# Tuning a nanobody against a Cytobacillus transglycosylase

The target is a transglycosylase from Cytobacillus, possibly a single domain of it.

Target sequence: MAFNFVVCKGCKGKFRNKNTHKPFVGYYNREPVYKHFYSCPSCNYEHVIRLYHPTTNKWYDEVMCLDLSLCMHQYNIVEYQKTLIDYEIAIEELNKANNKIKRKLGLE

Starting nanobody, numbered sequentially along the chain: EVQLVESGGGLVQAGGSLRLSCVASGITVSNEALAWYRQPPGNERDWVATIVGDRTFYADSVKGRFTVSRDNAKNTLYLQMNSLEPEDTATYYCWDDYLKIWGQGTLVTVSS

Computed backbone of the complex, before any changes:
């Protein structure tokens, strides 16, 4: 049996992240934003998985694709280094997109 | 509760085909990075294929034989396995890379 346990950032307790919530939390650039998270059952700390919005969705997918490409190039130093540059750019762009939405909507 | 439930495994002759299914609940498959992994008996879990948005990625050992896809209306991830070989014998697992959650697996046995 596979166990899907996480450690709470708030209280350090272990629990299963089975019940997630994805409420609408506002608009950004006229598109809805949803916050996907689960809560610690002991201390109610919210563990945000991701924000869903066209701008963040694009970069979550790009980061994942570049991460896979890094793994596939792990024995080709030239391709690995090229992909790593793109990966670091994509991470920065994802952080920018998340932060713009968080600031506009008062999240975090 | 988030669940990934695999099905479609079984015994098949070499050269044959199977289609595995992974039915998701508590998530929307089109918003996730979903993958298939396999664990041969007595061995470590190996990556097989991943789908992210419209892009697909395959391990070299399955390229051209396996196809990963999804049906958003059924909230289901698929793995079409063709030209099966005895070396494809394994328990196949569905994986959500954003949530870090495994399914329980479905056994595929490929006989000579």
């Amino acid at each position: 049996m596979a166990f899907n346990f996480v450690v709470c950032k708030g209280c350090k307790g272990k629990f299963r992240n089975k019940n997630t919530h994805k409420p609408f939390v506002g608009y950004y650039n006229r598109e809805p934003v949803y916050k996907h998270f689960y809560s610690c059952p002991s201390c109610n700390y919210e563990h945000v998985i991701r924000l869903y919005h066209p701008t963040t969705n694009k970069w979550y997918d790009e980061v994942m694709c570049l991460d896979l490409s890094l793994c596939m190039h792990q024995y080709n130093i030239v391709e690995y280094q090229k992909t790593l540059i793109d990966y670091e750019i994509a991470i920065e762009e994802l952080n920018k997109a998340n932060n713009k939405i968080k600031r506009k909507l008062g999240l975090e | 509760e988030v669940q990934l439930v695999e099905s479609g495994g079984g015994l098949v002759q070499a050269g044959g085909s199977l289609r595995l299914s992974c039915v998701a609940s508590g998530i929307t498959v089109s918003n996730e990075a979903l993958a298939w992994y396999r664990q041969p008996p007595g061995n470590e879990r190996d990556w097989v294929a991943t789908i992210v948005g419209d892009r697909t990625f395959y391990a070299d050992s399955v390229k051209g034989r396996f196809t990963v896809s999804r049906d958003n209306a059924k909230n289901t991830l698929y793995l079409q396995m063709n030209s099966l070989e005895p070396e494809d014998t394994a328990t196949y697992y569905c994986w959500d890379d954003y949530l870090k959650i495994w399914g329980q697996g479905t056994l595929v046995t490929v006989s000579s």

The structures and binding outcomes described here are all computed predictions, and none has been measured.

## Trial 1: N31G and Y98F

With N31G and Y98F together, computed binding is about level with the start, so neither is kept. In the nanobody's CDR1, Asn31 rests against target Tyr52, which glycine only grazes. In CDR3, Phe98 preserves the tyrosine's packing on target Arg50, Tyr60 and Met64, but without a hydroxyl it gives up the hydrogen bonds to Asp61 and the Tyr60 backbone. The ring may therefore matter more than its polar tip.

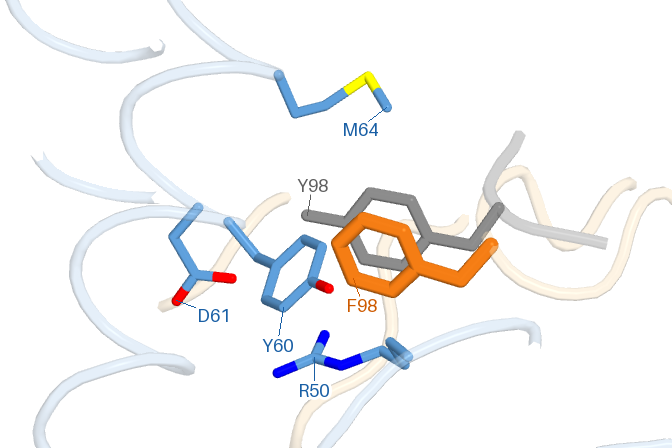
Y98F beside target Arg50, Tyr60, Asp61 and Met64, with the old side chain gray, the new one orange and the target's residues blue. Each close-up shows one of several predicted models, with close polar atoms joined by dashes; the text counts only contacts that most of the models share.

## Trial 2: F57E and I101M

The F57E and I101M pair scores far below the starting design. Phe57, in CDR2, lies on a helical patch formed by target Cys65, Leu68 and Met72, while Ile101 in CDR3 only brushes target Asn4 and Asn17. The mutant cannot be placed reliably on the target, so there are no new contacts to inspect. A carboxylate facing that nonpolar patch is the likelier culprit, though the pair does not separate the two mutations.

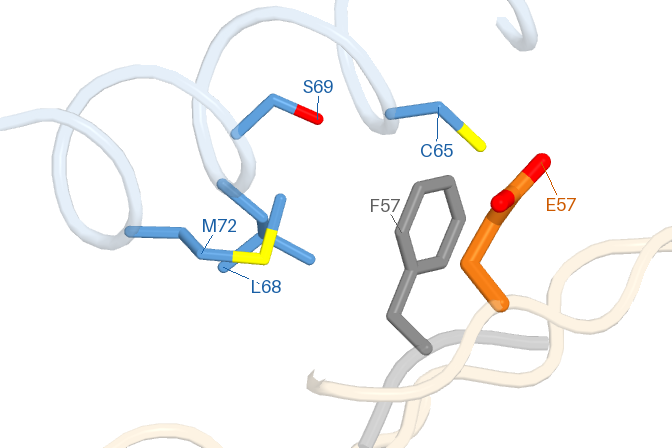
F57E with target Cys65, Leu68, Ser69 and Met72.

## Trial 3: R55G

R55G alone sends computed binding sharply down. Arg55, in CDR2, forms a salt bridge with target Glu62 and packs against Cys65. Glycine can do neither, and the modelled complex loses any dependable arrangement. The arginine looks like an anchor, although glycine could also loosen the loop.

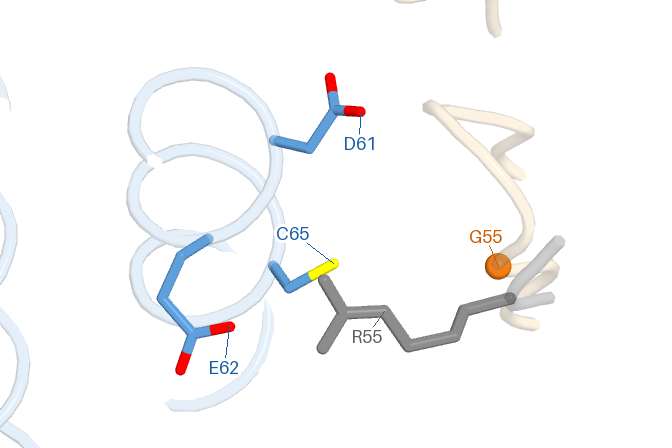
R55G with target Asp61, Glu62 and Cys65.

## Trial 4: F57E and Y58R

Combining F57E with Y58R makes a much poorer predicted binder, again with no trustworthy binding mode. The nanobody's Tyr58 only skims target Met72, so it has little direct contact to lose. The mutation shared with trial 2 is F57E, which strengthens the suspicion that a charge cannot stand in for the ring on Cys65, Leu68 and Met72.

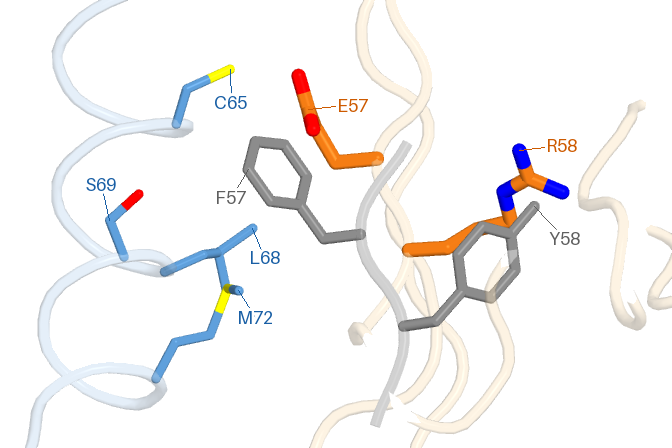
F57E and Y58R near target Cys65, Leu68, Ser69 and Met72.

## Trial 5: F57V

On its own, F57V is expected to hurt badly. Valine keeps the position nonpolar, yet the nanobody no longer settles convincingly on the target. Hydrophobicity alone is evidently not enough. A short, branched side chain probably cannot span target Cys65, Leu68 and Met72 as the phenyl ring does.

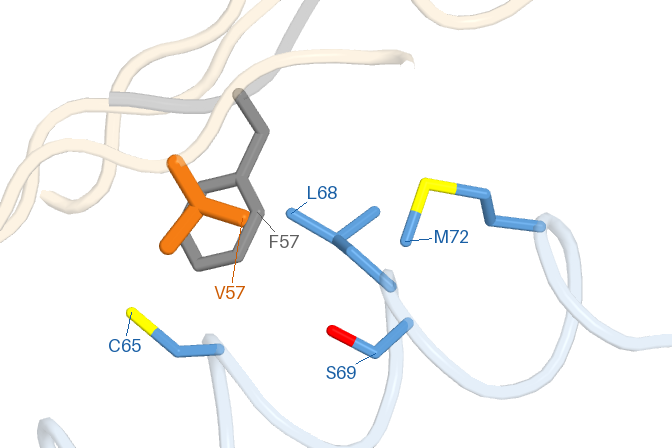
F57V with target Cys65, Leu68, Ser69 and Met72.

## Trial 6: I27G and F57V

When I27G accompanies F57V, the design again scores far below the start. Ile27, in CDR1, has only a glancing contact with target His36, and the mutant's placement is too uncertain to show what glycine does there. F57V already produces a drop of this kind by itself, so we learn only that I27G does not rescue it.

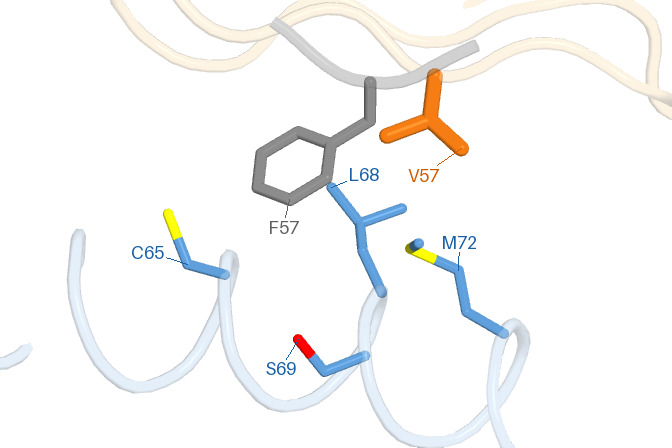
F57V, from the pair with I27G, beside target Cys65, Leu68, Ser69 and Met72.

## Trial 7: I27T and E32Q

I27T and E32Q leave computed binding essentially unchanged, and the start remains the best design so far. Both are in CDR1. Thr27 lets go of the faint contact with target His36, while Gln32 retains the hydrogen bond that glutamate makes to target Tyr52. An amide can accept a hydrogen bond much as a carboxylate does, so the charge at position 32 seems dispensable.

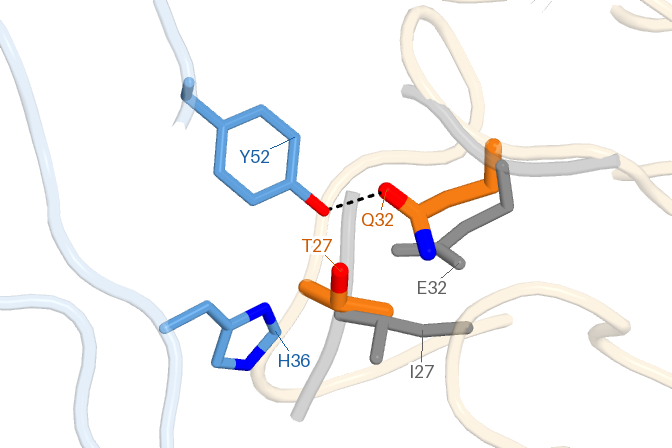
E32Q and I27T with target His36 and Tyr52.

## Trial 8: F57P

Computed binding falls steeply with F57P, and no reliable complex emerges. Proline removes the aromatic surface that covers target Cys65, Leu68 and Met72, and it also constrains the CDR2 backbone. Since valine fares similarly, the missing ring may be explanation enough.

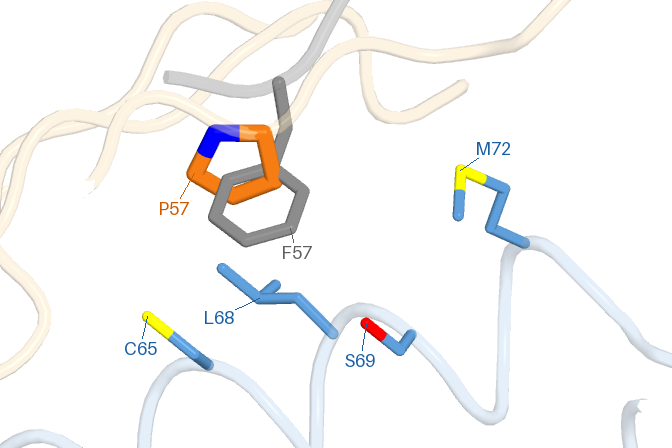
F57P with target Cys65, Leu68, Ser69 and Met72.

## Trial 9: V52I and R55I

The double mutant V52I and R55I is a far poorer predicted binder than the start. In CDR2, Val52 packs on target Asp61, Met64 and Cys65, next to Arg55 and its salt bridge to Glu62. The new side chains cannot be located with confidence, but isoleucine at 55 has no charge to offer Glu62. That echoes R55G and leaves the effect of V52I open.

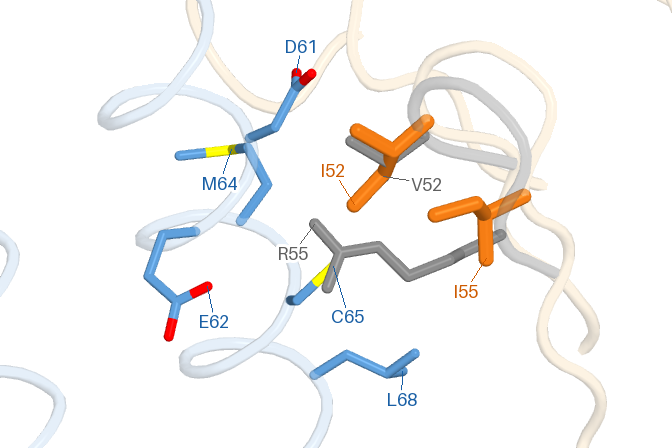
V52I and R55I with target Asp61, Glu62, Met64, Cys65 and Leu68.

## Trial 10: F57L and Y58V

F57L with Y58V scores below the start, though less severely than the earlier replacements of Phe57. Leu57 still packs on target Cys65 and Leu68 but misses Met72, which Val58 only grazes, as the tyrosine did. Elsewhere the contacts shuffle: nanobody Glu32 loses its hydrogen bond to target Tyr52 while Asn31 gains one involving the backbone, and Tyr98 trades its bond to target Tyr60 for one to Arg50. Leucine appears to be a partial substitute for the ring.

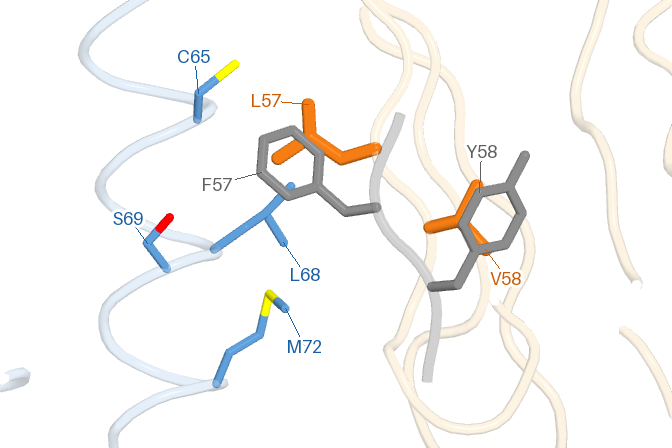
F57L and Y58V near target Cys65, Leu68, Ser69 and Met72.

## Trial 11: D97Y

D97Y raises computed binding and becomes the best design so far. This CDR3 position packs on target Met64 both before and after, and a tyrosine is plausibly a more comfortable neighbor for methionine than a carboxylate is. Nearby, nanobody Leu99 gains a backbone hydrogen bond to target Asn17, while Tyr98 loses its bond to Asp61. The gain could come from the new ring, the removal of the charge or a small shift in the loop.

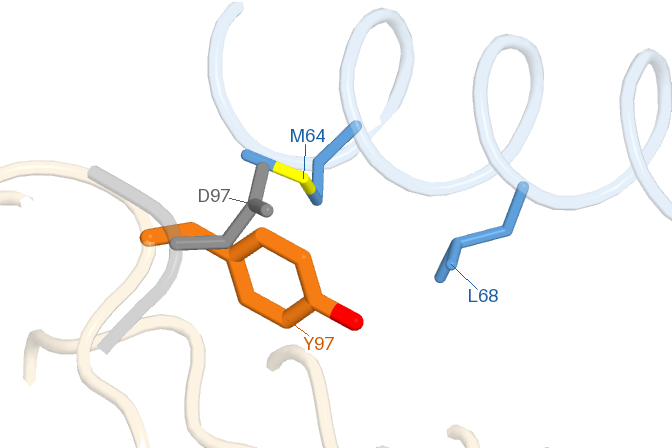
D97Y with target Met64 and Leu68.

## Trial 12: Y58E and L99I

Added to the D97Y design, Y58E and L99I are expected to help, and both are carried forward. Glu58 stays at the rim, just brushing target Met72. Ile99 keeps the backbone hydrogen bond to target Asn17 and the packing on His36, though here it drops Ile49. Around it, the nanobody's Lys100 gains a backbone bond to Asn17 and Tyr98 recovers its bond to Asp61, while Ala33 comes away from Met64. Better seating of CDR3 is a plausible reading, but the credit belongs to the pair.

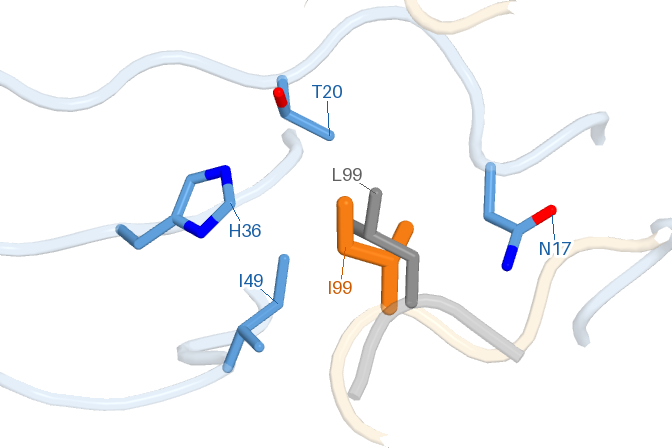
L99I with target Asn17, Thr20, His36 and Ile49.

## Trial 13: T50Y and F57L

Computed binding goes down with T50Y and F57L, and both are discarded. In CDR2, Thr50 packs on target Leu68, and the larger tyrosine reaches Met72 as well. Leu57, however, holds only Met72, giving up Cys65 and Leu68, and nanobody Glu32 again loses its hydrogen bond to target Tyr52. A ring at 50 apparently does not make up for the one removed at 57.

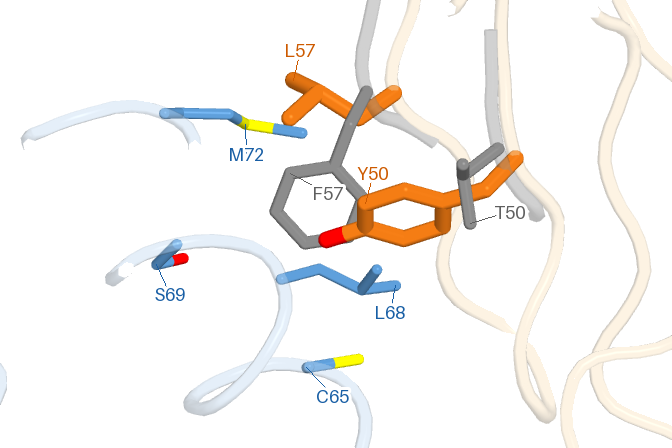
F57L and T50Y with target Cys65, Leu68, Ser69 and Met72.

## Trial 14: V52I and Y97G

V52I together with Y97G scores above the best design so far and takes its place. Ile52 meets the same target residues as valine, Asp61, Met64 and Cys65, with an extra carbon to fill the space. Gly97 hardly reaches Met64, but the nanobody's Ala33 returns to it and framework Trp47 picks up Leu68. Neither mutation is isolated, yet the ring at 97 is evidently dispensable here, which suggests that trial 11 gained by shedding aspartate. The result also points to R55I as the trouble in trial 9.

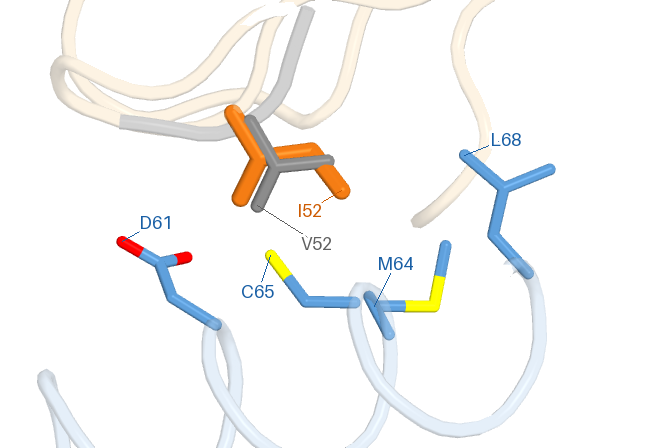
V52I with target Asp61, Met64, Cys65 and Leu68.

## Trial 15: R55H and Y98N

Introducing R55H and Y98N gives a much poorer predicted binder. His55, shorter than arginine and mostly neutral, has no lasting contact with the target, so the Glu62 salt bridge and Cys65 packing disappear. Asn98 retains packing on target Tyr60 but loses Arg50, Met64 and the tyrosine's hydrogen bonds. CDR3 also seems to slip, with Ile99 leaving target His36 and switching its backbone bond from Asn17 to Lys18. Either mutation could account for much of the drop.

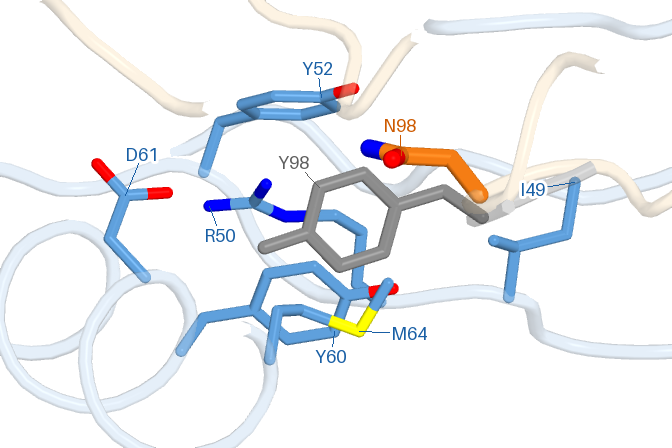
Y98N with target Ile49, Arg50, Tyr52, Tyr60, Asp61 and Met64.

## Trial 16: G97D and K100F

With G97D and K100F, computed binding drops far below that of the best design so far. Asp97 is back against target Met64, and the nanobody's Ala33 loses that contact. Phe100 lacks the backbone hydrogen bond that Lys100 makes to target Asn17 and merely skims Asn4. Framework contacts also go, Trp47 with target Met72 and Tyr93 with target Phe3. This fits the idea that aspartate is unwelcome at 97, but K100F may contribute as much or more.

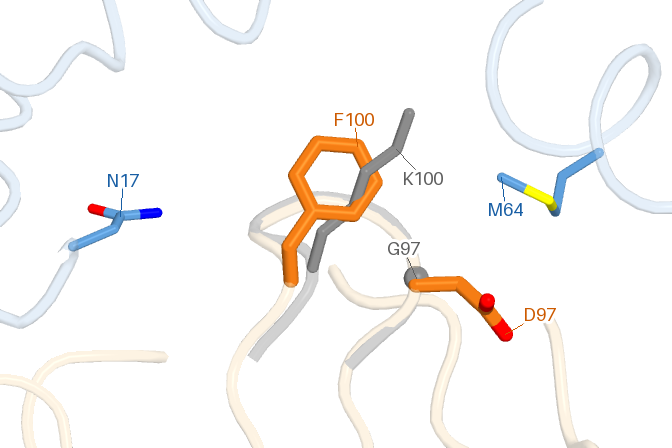
K100F and G97D with target Asn17 and Met64.

## Trial 17: E58Y and I99L

E58Y and I99L, which reverse trial 12, are expected to hurt and are not kept. Tyr58 makes the same marginal contact with target Met72 as glutamate. Ile99 now packs on both target His36 and Ile49, whereas leucine holds only Ile49. The nanobody also loses the Lys100 backbone bond to Asn17, Tyr98 packing on Arg50 and Arg45 packing on Phe3. That Asn17 bond comes and goes with the pair, supporting the idea that it helps seat CDR3.

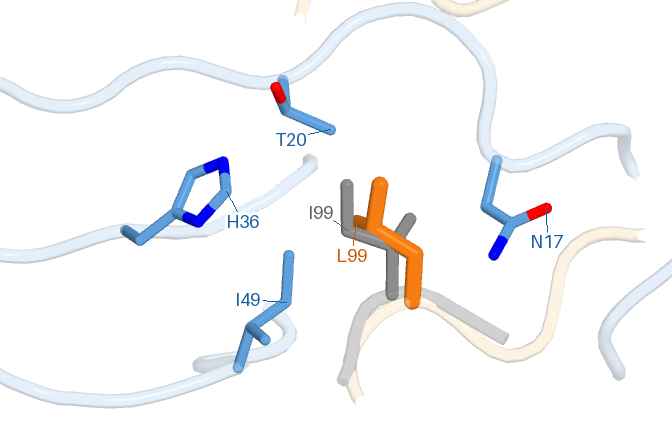
I99L with target Asn17, Thr20, His36 and Ile49.

## The final design

The best design overall is the one from trial 14, carrying V52I, Y58E, D97G and L99I relative to the start. It is a far better predicted binder, with a confidently modelled interface.

Final sequence: EVQLVESGGGLVQAGGSLRLSCVASGITVSNEALAWYRQPPGNERDWVATIIGDRTFEADSVKGRFTVSRDNAKNTLYLQMNSLEPEDTATYYCWDGYIKIWGQGTLVTVSS

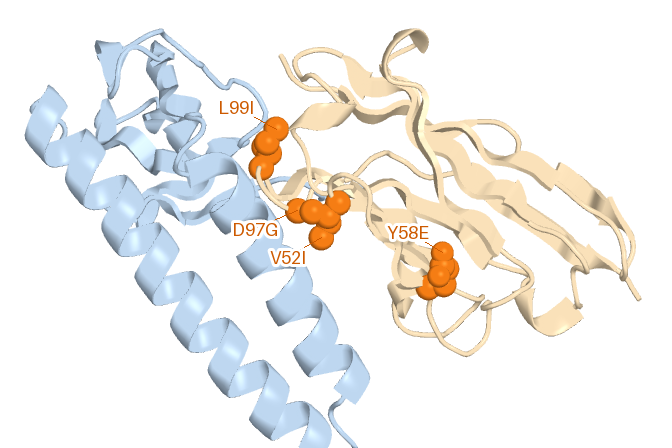
The final complex, with the target pale blue, the nanobody pale orange and the side chains that differ from the start as orange spheres.

## What this target wants from a binder

Above all, the predictions favor good coverage of the target's helical face. The nanobody's Phe57 spans Cys65, Leu68 and Met72, and Arg55 supplies a long, positive side chain for Glu62. Around them, an aliphatic residue at 52 sits on Asp61, Met64 and Cys65, with Ala33, Trp47 and Thr50 completing the packing.

In CDR3, they favor an aromatic ring at 98 against target Arg50, Tyr60 and Met64, with the hydroxyl apparently optional, and an uncharged residue at 97. Ile99 on His36 and Ile49 is preferred in combination with Glu58, and the backbone bonds from positions 99 and 100 to target Asn17 look worth preserving. At the edges, position 32 can offer either glutamate or glutamine to target Tyr52, while the nanobody's N-terminus holds Lys18 and its framework residues Arg45, Tyr93 and Trp102 pack on Phe3.

The predictions argue most firmly against replacing Phe57 or Arg55, since every variant that does so scores lower. Aspartate at 97, asparagine at 98 and phenylalanine at 100 also look best avoided, although the last two appear only alongside another suspect mutation.